Side-chain changes in a minibinder against a Fusobacterium DUF1871 protein

The target was the DUF1871 domain-containing protein from Fusobacterium.

Target sequence: MVSSKEKLIELIEFGNEIKEIINLWDPMGLIDFCPADEYETNRIIEELSKNISAQDLAEKINKIFKNSYNELYEIEKNEEIKIARKILKVYNIEEERGI

Starting binder sequence: GLEEIRRRVAKTRRVHDEAALEAGSPRLDGMKRSLTESLDELERAIARADPEDPEAKGFAGFLLAMTIRRFRDFRKALNA

Predicted complex (target, then binder):
């Protein structure tokens, strides 16, 4: 059982790990020129659940970025699935810790 | 490169023009105008850019990034 302070730290670290995955991925090609924006990342975190598959998460990632950028978002499904798998590896570790 | 930046600019203008036809509020008109001005500035920067000058390419990339971010802000306002 982790304390309330330790649980808060784990939630912050989890959020930071997902932010790092999305920032390194950089699907819009903007990171070299603009400060990182967390809007899409926060939407992705909100979609995480115990039973979501990588394919289902990839579909949600597509919808989130299409909502923000419409057809300017040009990432193919296979790349979205790879990113979803990375995210789910982090999420499954944090779920074992009770987040 | 500059060719990829030029392609993305042309696509951004087309996608923006289609979205602008759907928006009808005075608040969105200001955002449409600001975005059109950003696109015009970006197109001028690309037209003037020396393809062998890395600073010109960097500036065009910066303007593209800012324009795409403004487009996202416009879409957030459109969907609000």
């Amino acid at each position: 059982m982790v304390s309330s302070k330790e649980k808060l730290i784990e939630l912050i670290e989890f959020g930071n790990e997902i932010k790092e995955i999305i920032n390194l991925w950089d699907p819009m090609g903007l990171i070299d020129f603009c400060p990182a924006d967390e809007y899409e990342t926060n939407r992705i975190i909100e979609e995480l659940s115990k039973n979501i598959s990588a394919q289902d998460l990839a579909e949600k990632i597509n919808k989130i970025f299409k909502n923000s950028y419409n057809e300017l978002y040009e990432i193919e499904k296979n790349e979205e699935i790879k990113i979803a798998r990375k995210i789910l590896k982090v999420y499954n570790i944090e779920e074992e810790r009770g987040i | 490169g500059l060719e990829e930046i030029r392609r993305r600019v042309a696509k951004t203008r087309r996608v923006h023009d289609e979205a602008a036809l759907e928006a009808g509020s005075p608040r969105l008109d200001g955002m449409k105008r600001s975005l059109t001005e950003s696109l015009d500035e970006l197109e001028r920067a690309i037209a003037r850019a020396d393809p062998e000058d890395p600073e010109a390419k960097g500036f065009a990339g910066f303007l593209l990034a800012m324009t795409i971010r403004r487009f996202r802000d416009f879409r957030k306002a459109l969907n609000a």

All structures and outcomes were computed rather than measured, with each effect judged by comparing predicted interfaces.

1. When R75Q was made in helix 3, the binder was predicted to bind far better than the starting design. R75 had hydrogen-bonded to the backbone of target N67 and lain against Y69 and N70. Q75 instead rested on target S68 and N70 and hydrogen-bonded to N70, while binder N79 took up the N67 backbone. A shorter, neutral amide probably suited this polar patch. This mutant became the parent.

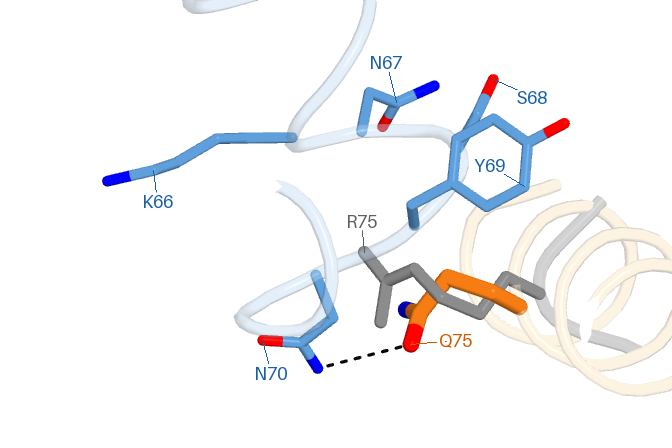
R75Q is shown with target K66 through N70, the old side chain in gray, the new one in orange and the target residues in blue. Each close-up shows one of several predicted models, with close polar atoms joined by dashes; some don't hold up in repeat predictions, and the text doesn't count them.

2. The helix 3 change K57V seemed not to matter for predicted binding. Neither lysine nor valine kept any lasting contact with the target, which probably explained why the charge could be spared. The parent was kept.

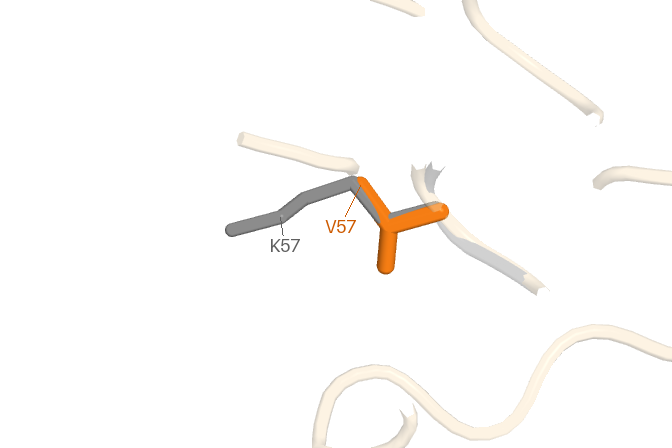
K57V is shown, with no target residue near enough to be drawn.

3. With A65L, in helix 3, predicted binding suffered badly. A65 had sat against target F33, and leucine reached L30 as well, but binder F62 lost its own contact with F33. The larger side chain may have crowded a spot where a methyl group fitted, so that the added hydrophobic surface disturbed existing packing. The change was dropped.

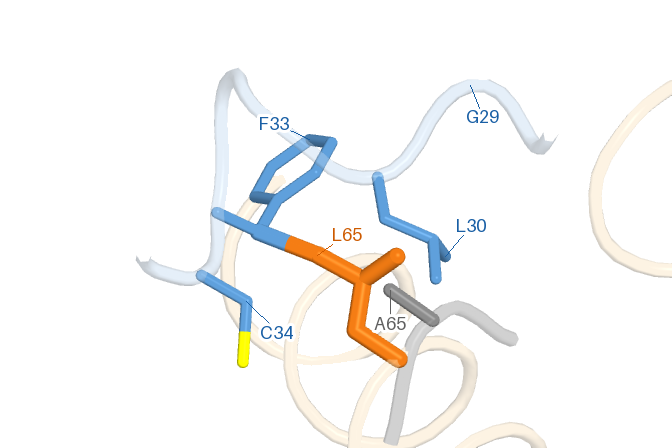
A65L is shown beside target G29, L30, F33 and C34.

4. After G61L and F62D, neighbours in helix 3, the binder showed a large loss in predicted affinity relative to the parent. L61 settled against target F33, which glycine had only grazed, whereas D62 kept little of the contact that F62 had made with that ring. A carboxylate is a poor partner for a phenyl ring, which made F62D a plausible cause, but the two changes were not separated. Neither was kept.

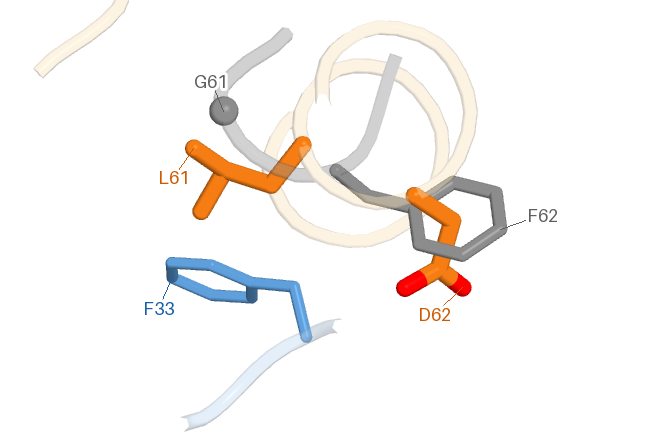
G61L and F62D are shown with target F33.

5. When R7H in helix 1 and G58L in helix 3 were made together, the binder was expected to bind far worse. H7 lost the salt bridge from R7 to target E74, as might be expected of a shorter, mostly uncharged side chain. Position 58 only brushed target F33, whether glycine or leucine. Either the missing charge pair or the new bulk could have been responsible, and the parent stayed.

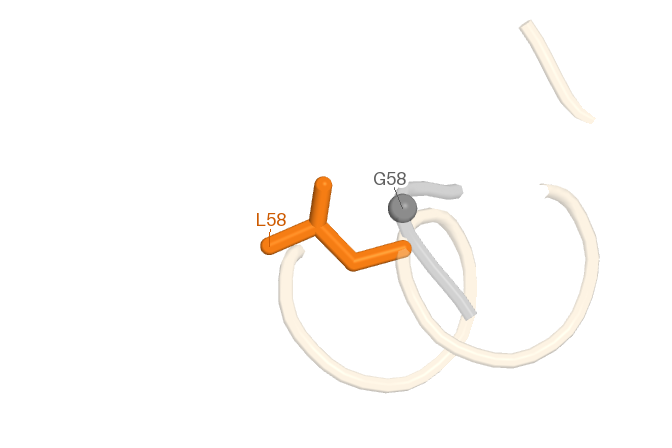
G58L is shown, with no target residue within drawing range.

6. The pair K11Y and F71V seemed to hurt predicted binding severely. In helix 1, K11 had hydrogen-bonded to the backbone of target E71 and formed a salt bridge with E74. In helix 3, F71 had covered target Y69, N70 and L72. The mutant could not be placed reliably on the target, so its contacts were unknown, although tyrosine could not have supplied the positive charge of lysine. Both changes were discarded.

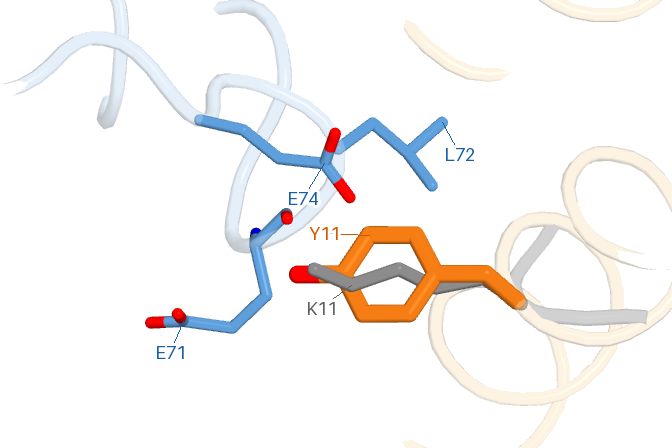
K11Y is shown near target E71, L72 and E74, with the mutant laid onto the parent's pose.

7. With V15Y in helix 1 and N79S at the end of helix 3, modelled binding fell sharply. V15 had nestled against target N70 and L72, whereas tyrosine lay against E71. The shorter S79 lost the hydrogen bonding of N79 to target N67, and binder Q75 no longer packed against N70. Both sites had given up contacts, so neither change could be blamed alone. The parent was retained.

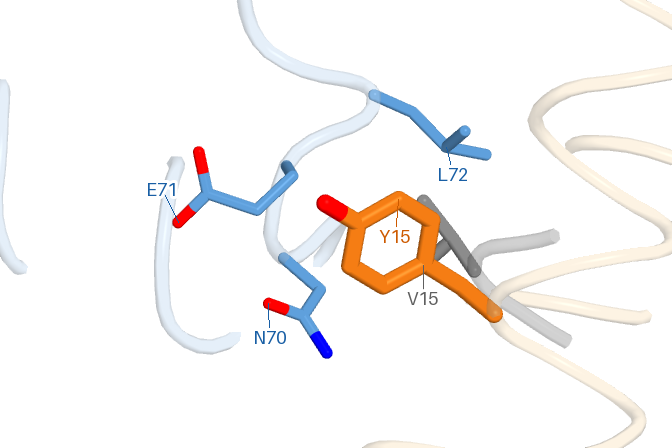
V15Y is shown with target N70, E71 and L72.

8. After A65I and F71S, both in helix 3, predicted affinity was far below the parent's. A65 had touched target F33, and F71 had met Y69, N70 and L72. No dependable pose emerged for the mutant, so no new contacts could explain the result. Crowding at position 65 was a possibility, given the outcome with leucine, but the share due to serine was unknown. Neither change was carried forward.

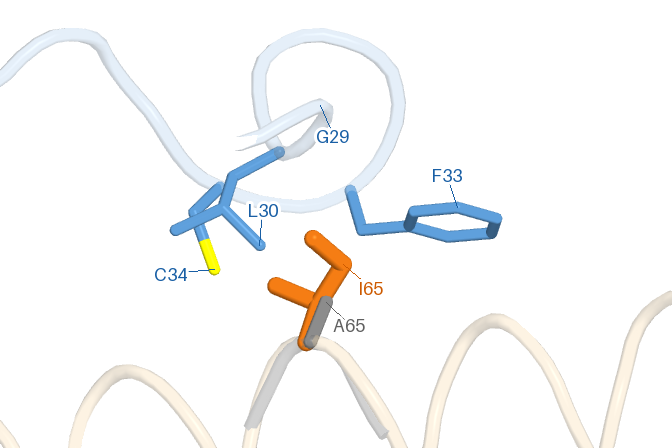
A65I is shown near target G29, L30, F33 and C34, with the mutant superimposed on the parent's pose.

9. When V9A in helix 1 and K76R in helix 3 were made, the binder was predicted to bind better. K76 had simply leaned on target Y39. R76 kept that contact, formed salt bridges with target D37 and E40, and both touched and hydrogen-bonded to S68. Meanwhile binder R72 gave up its bridge to E40, and binder R69 its hydrogen bond to the backbone of target P35. The broad guanidinium group can engage several oxygen atoms at once and was the likelier source of the gain, since position 9 had no steady contact before or after, but a contribution from V9A was not excluded. Both changes passed into the new parent.

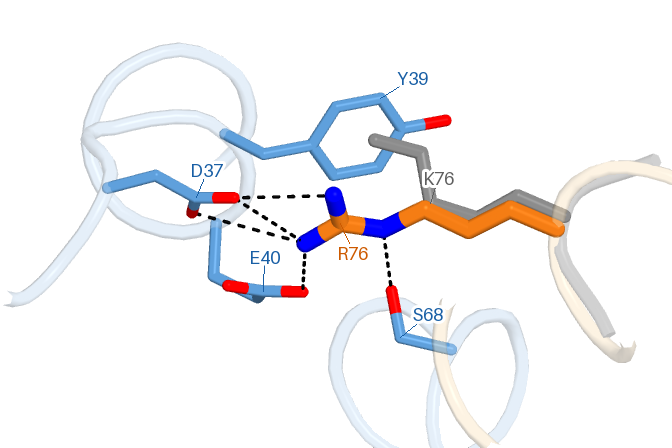
K76R is shown among target D37, Y39, E40 and S68.

10. The helix 1 changes T12G and V15M seemed to hurt binding in the prediction. Glycine lost most of the contact between T12 and target L72, while methionine kept the contacts of V15 with target N70 and L72 and added E71. Glycine may have left L72 poorly covered or loosened the helix, though the longer methionine could also have carried a cost. The pair was set aside.

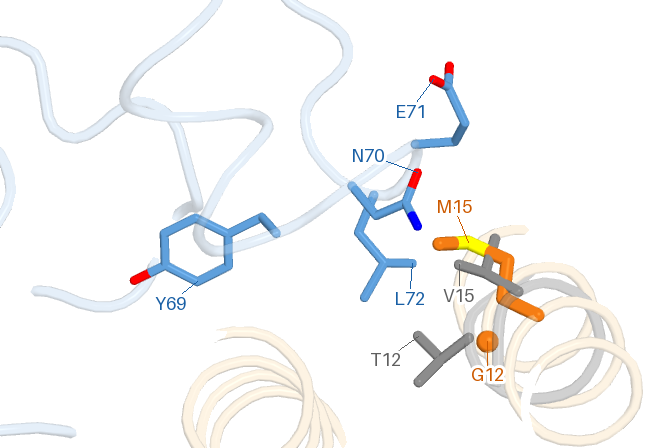
T12G and V15M are shown with target Y69, N70, E71 and L72.

11. As for Q75Y and R76N, adjacent in helix 3, computed binding suffered greatly. Tyrosine only skimmed target N67 and S68 and lost the hydrogen bond of Q75 to N70. N76 still met target Y39 and hydrogen-bonded to S68 but, being neutral, lost the salt bridges to D37 and E40. Binder R69 and R72 picked up bridges to those acids, apparently without making good the combined loss. The parent stood.

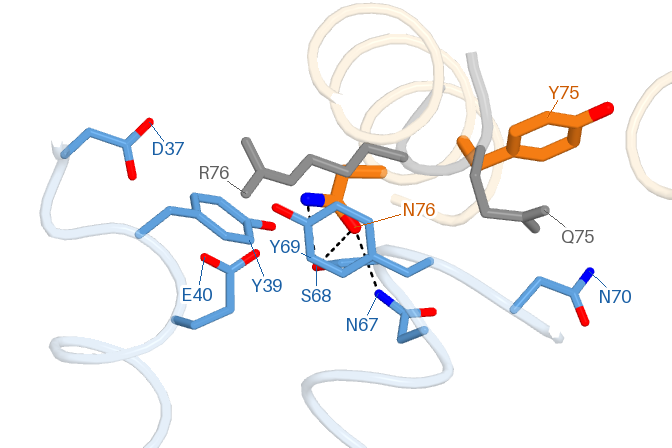
Q75Y and R76N are shown with target D37, Y39, E40 and N67 through N70.

12. After T12W, in helix 1, the binder showed a steep drop in predicted affinity. Tryptophan lay against target L72 just as threonine had, but binder V15 and Q75 both came away from target N70, and the Q75 hydrogen bond went too. The bulky indole probably prevented the two helices from seating closely on this loop. The change was not kept.

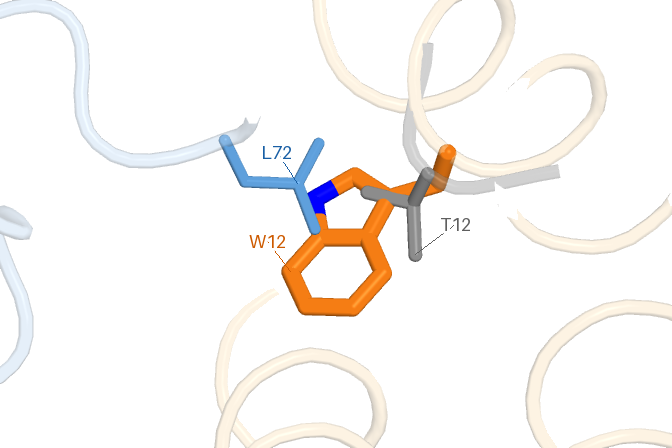
T12W is shown next to target L72.

13. When G61A and M66Q were made in helix 3, the binder was expected to bind about as well as the parent. Alanine turned the glancing contact of G61 with target F33 into proper packing, and glutamine lost the faint contact of M66 with target C34. Both effects may have been small, or they may have cancelled. The parent remained unchanged.

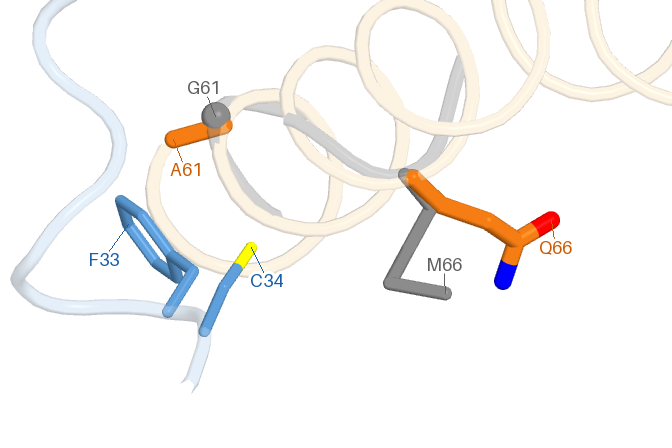
G61A and M66Q are shown with target F33 and C34.

14. The combination of R7A in helix 1 and F71H in helix 3 appeared to weaken predicted binding. Alanine removed the salt bridge to target E74. Histidine stayed against target Y69 and L72 and added a hydrogen bond to the Y69 backbone, but left N70. Both mutants lacking R7 had fared poorly, which suggested that its charge was useful, although each carried a second change. This pair was dropped.

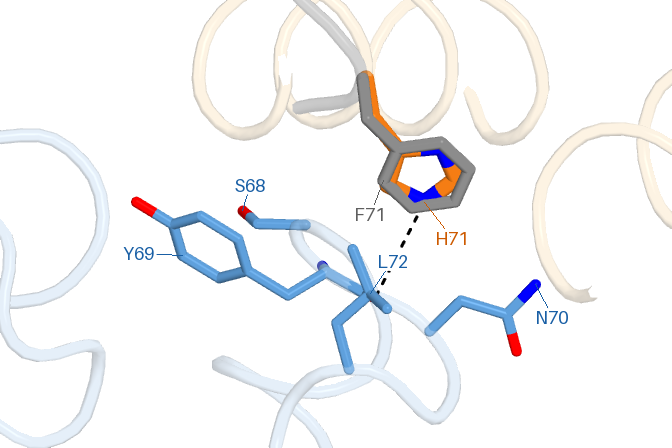
F71H is shown with target S68, Y69, N70 and L72.

15. With F71L alone, modelled binding suffered. Leucine held on to target L72 but no longer reached Y69 or N70. Farther along helix 3, Q75 lost its packing against target S68 and N70, and R76 its hydrogen bond to S68, while binder R69 gained contacts with target L30 and P35. The cost may have come from unsettling Q75 and R76 more than from losing the ring itself. The parent kept F71.

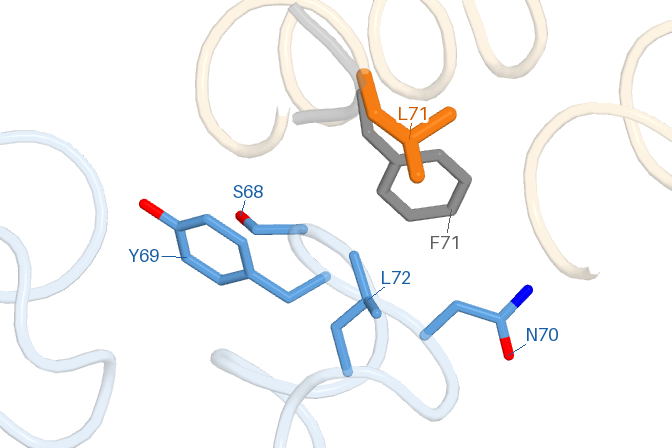
F71L is shown beside target S68, Y69, N70 and L72.

16. After F71V and R76M, both in helix 3, the binder showed a loss in expected affinity relative to the parent. Of the phenylalanine's target partners, valine retained only L72. Methionine still lay on target Y39 but could not reproduce the salt bridges to D37 and E40 or the hydrogen bond to S68, and binder R72 regained its bridge to E40. Losing the polar contacts of R76 was a reasonable explanation, though valine may have contributed. Neither change was adopted.

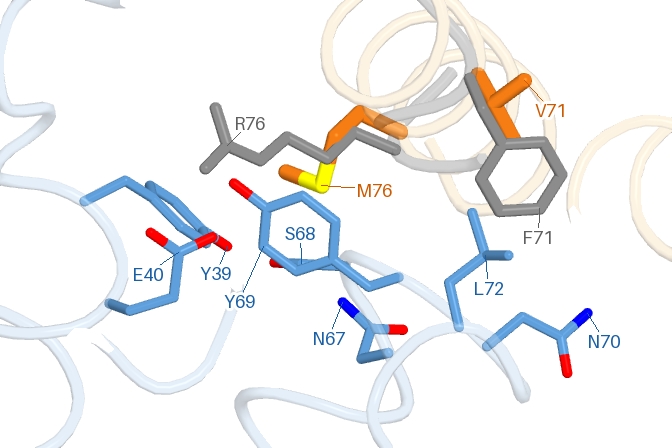
F71V and R76M are shown with target Y39, E40, N67 through N70 and L72.

17. When K11H in helix 1 and F71R in helix 3 were made, the binder was predicted to bind far worse. Histidine preserved the hydrogen bond to the backbone of target E71 and also touched L72, but offered E74 a hydrogen bond in place of a salt bridge. R71 met only target L72, and binder V15 and Q75 both lost their packing against N70. The weaker pairing with E74, a charge placed beside a leucine, or both could have accounted for the result. The parent was kept.

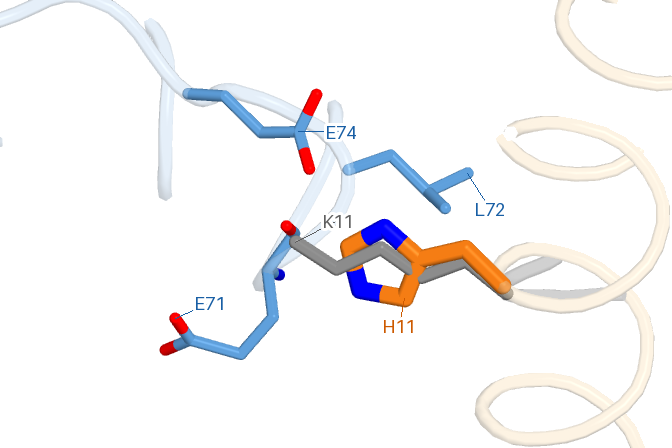
K11H is shown with target E71, L72 and E74.

18. The helix 3 change R72A seemed to make little difference to predicted binding. R72 had formed a salt bridge with target D37 and rested on Y69. Alanine lost the bridge but touched both S68 and Y69, and binder Q75 stopped packing against N70. Binder R69 now paired with D37, as R76 already did, so neighbouring arginines probably covered for the missing one. The change was not carried forward.

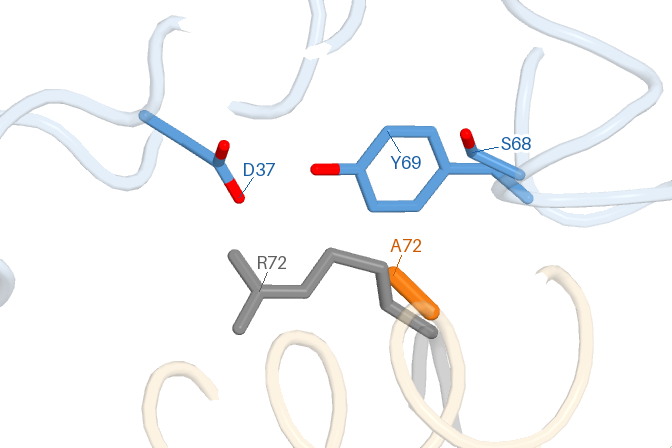
R72A is shown with target D37, S68 and Y69.

19. In the case of F71Q, in helix 3, predicted binding was essentially unaffected. Like leucine, glutamine kept target L72 and lost Y69 and N70, so an aromatic ring was evidently not required. Unlike leucine, it left the contacts of binder Q75 and R76 intact, which may have explained the difference. Binder R72 also gained packing against target S68, while N79 lost its packing against N67. The parent was retained.

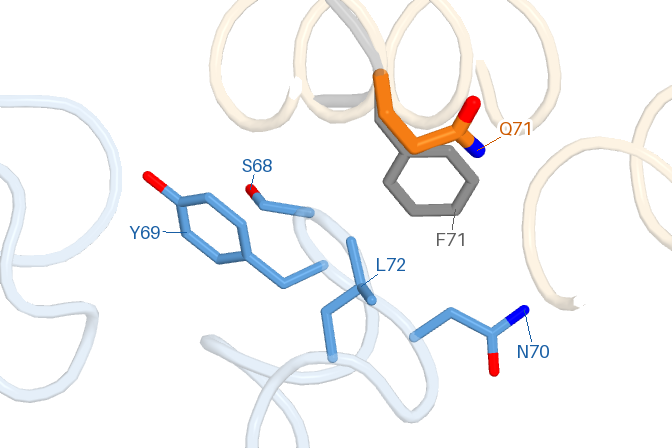
F71Q is shown near target S68, Y69, N70 and L72.

The best design overall was mutant 9, which carried V9A, R75Q and K76R and was predicted to bind far better than the starting design.

Final binder sequence: GLEEIRRRAAKTRRVHDEAALEAGSPRLDGMKRSLTESLDELERAIARADPEDPEAKGFAGFLLAMTIRRFRDFQRALNA

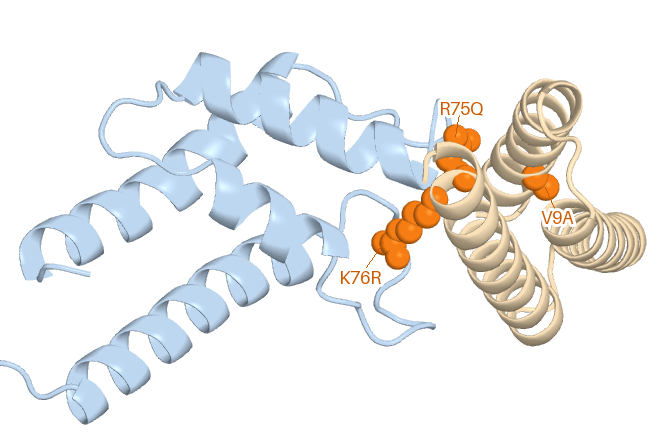
The whole final complex is shown with the target in pale blue, the binder in pale orange and the side chains of V9A, R75Q and K76R as orange spheres.

The predictions favored a binder whose helices 1 and 3 met the target from N67 to E74, with helix 3 also spanning the acidic pair D37 and E40 and the hydrophobic L30 and F33. The clearest preference was for glutamine over arginine at binder position 75, where it hydrogen-bonded to target N70. Paired changes also pointed to arginine at 76 for target D37, E40 and S68, positive side chains at 7 and 11 for target E74, an amide at 79 for target N67, and phenylalanine at 62 for target F33. Binder R8, bonded to the backbone of target M28, and binder I68, set against target L30, Y69 and L72, belonged to the interface but were never varied.

Where the surfaces fitted closely, the predictions favored compact side chains: alanine at binder position 65, threonine at 12 and, less certainly, valine at 15. Position 71 accepted phenylalanine or glutamine better than leucine, while K57 and R72 could each be replaced with little effect. The changes to avoid were added bulk at 12 or 65 and, on the evidence of paired mutants, loss of positive charge at 7, 11 or 76 or an acid facing target F33. A side chain could keep or extend its own contacts and still lower predicted affinity, apparently by costing its neighbours theirs.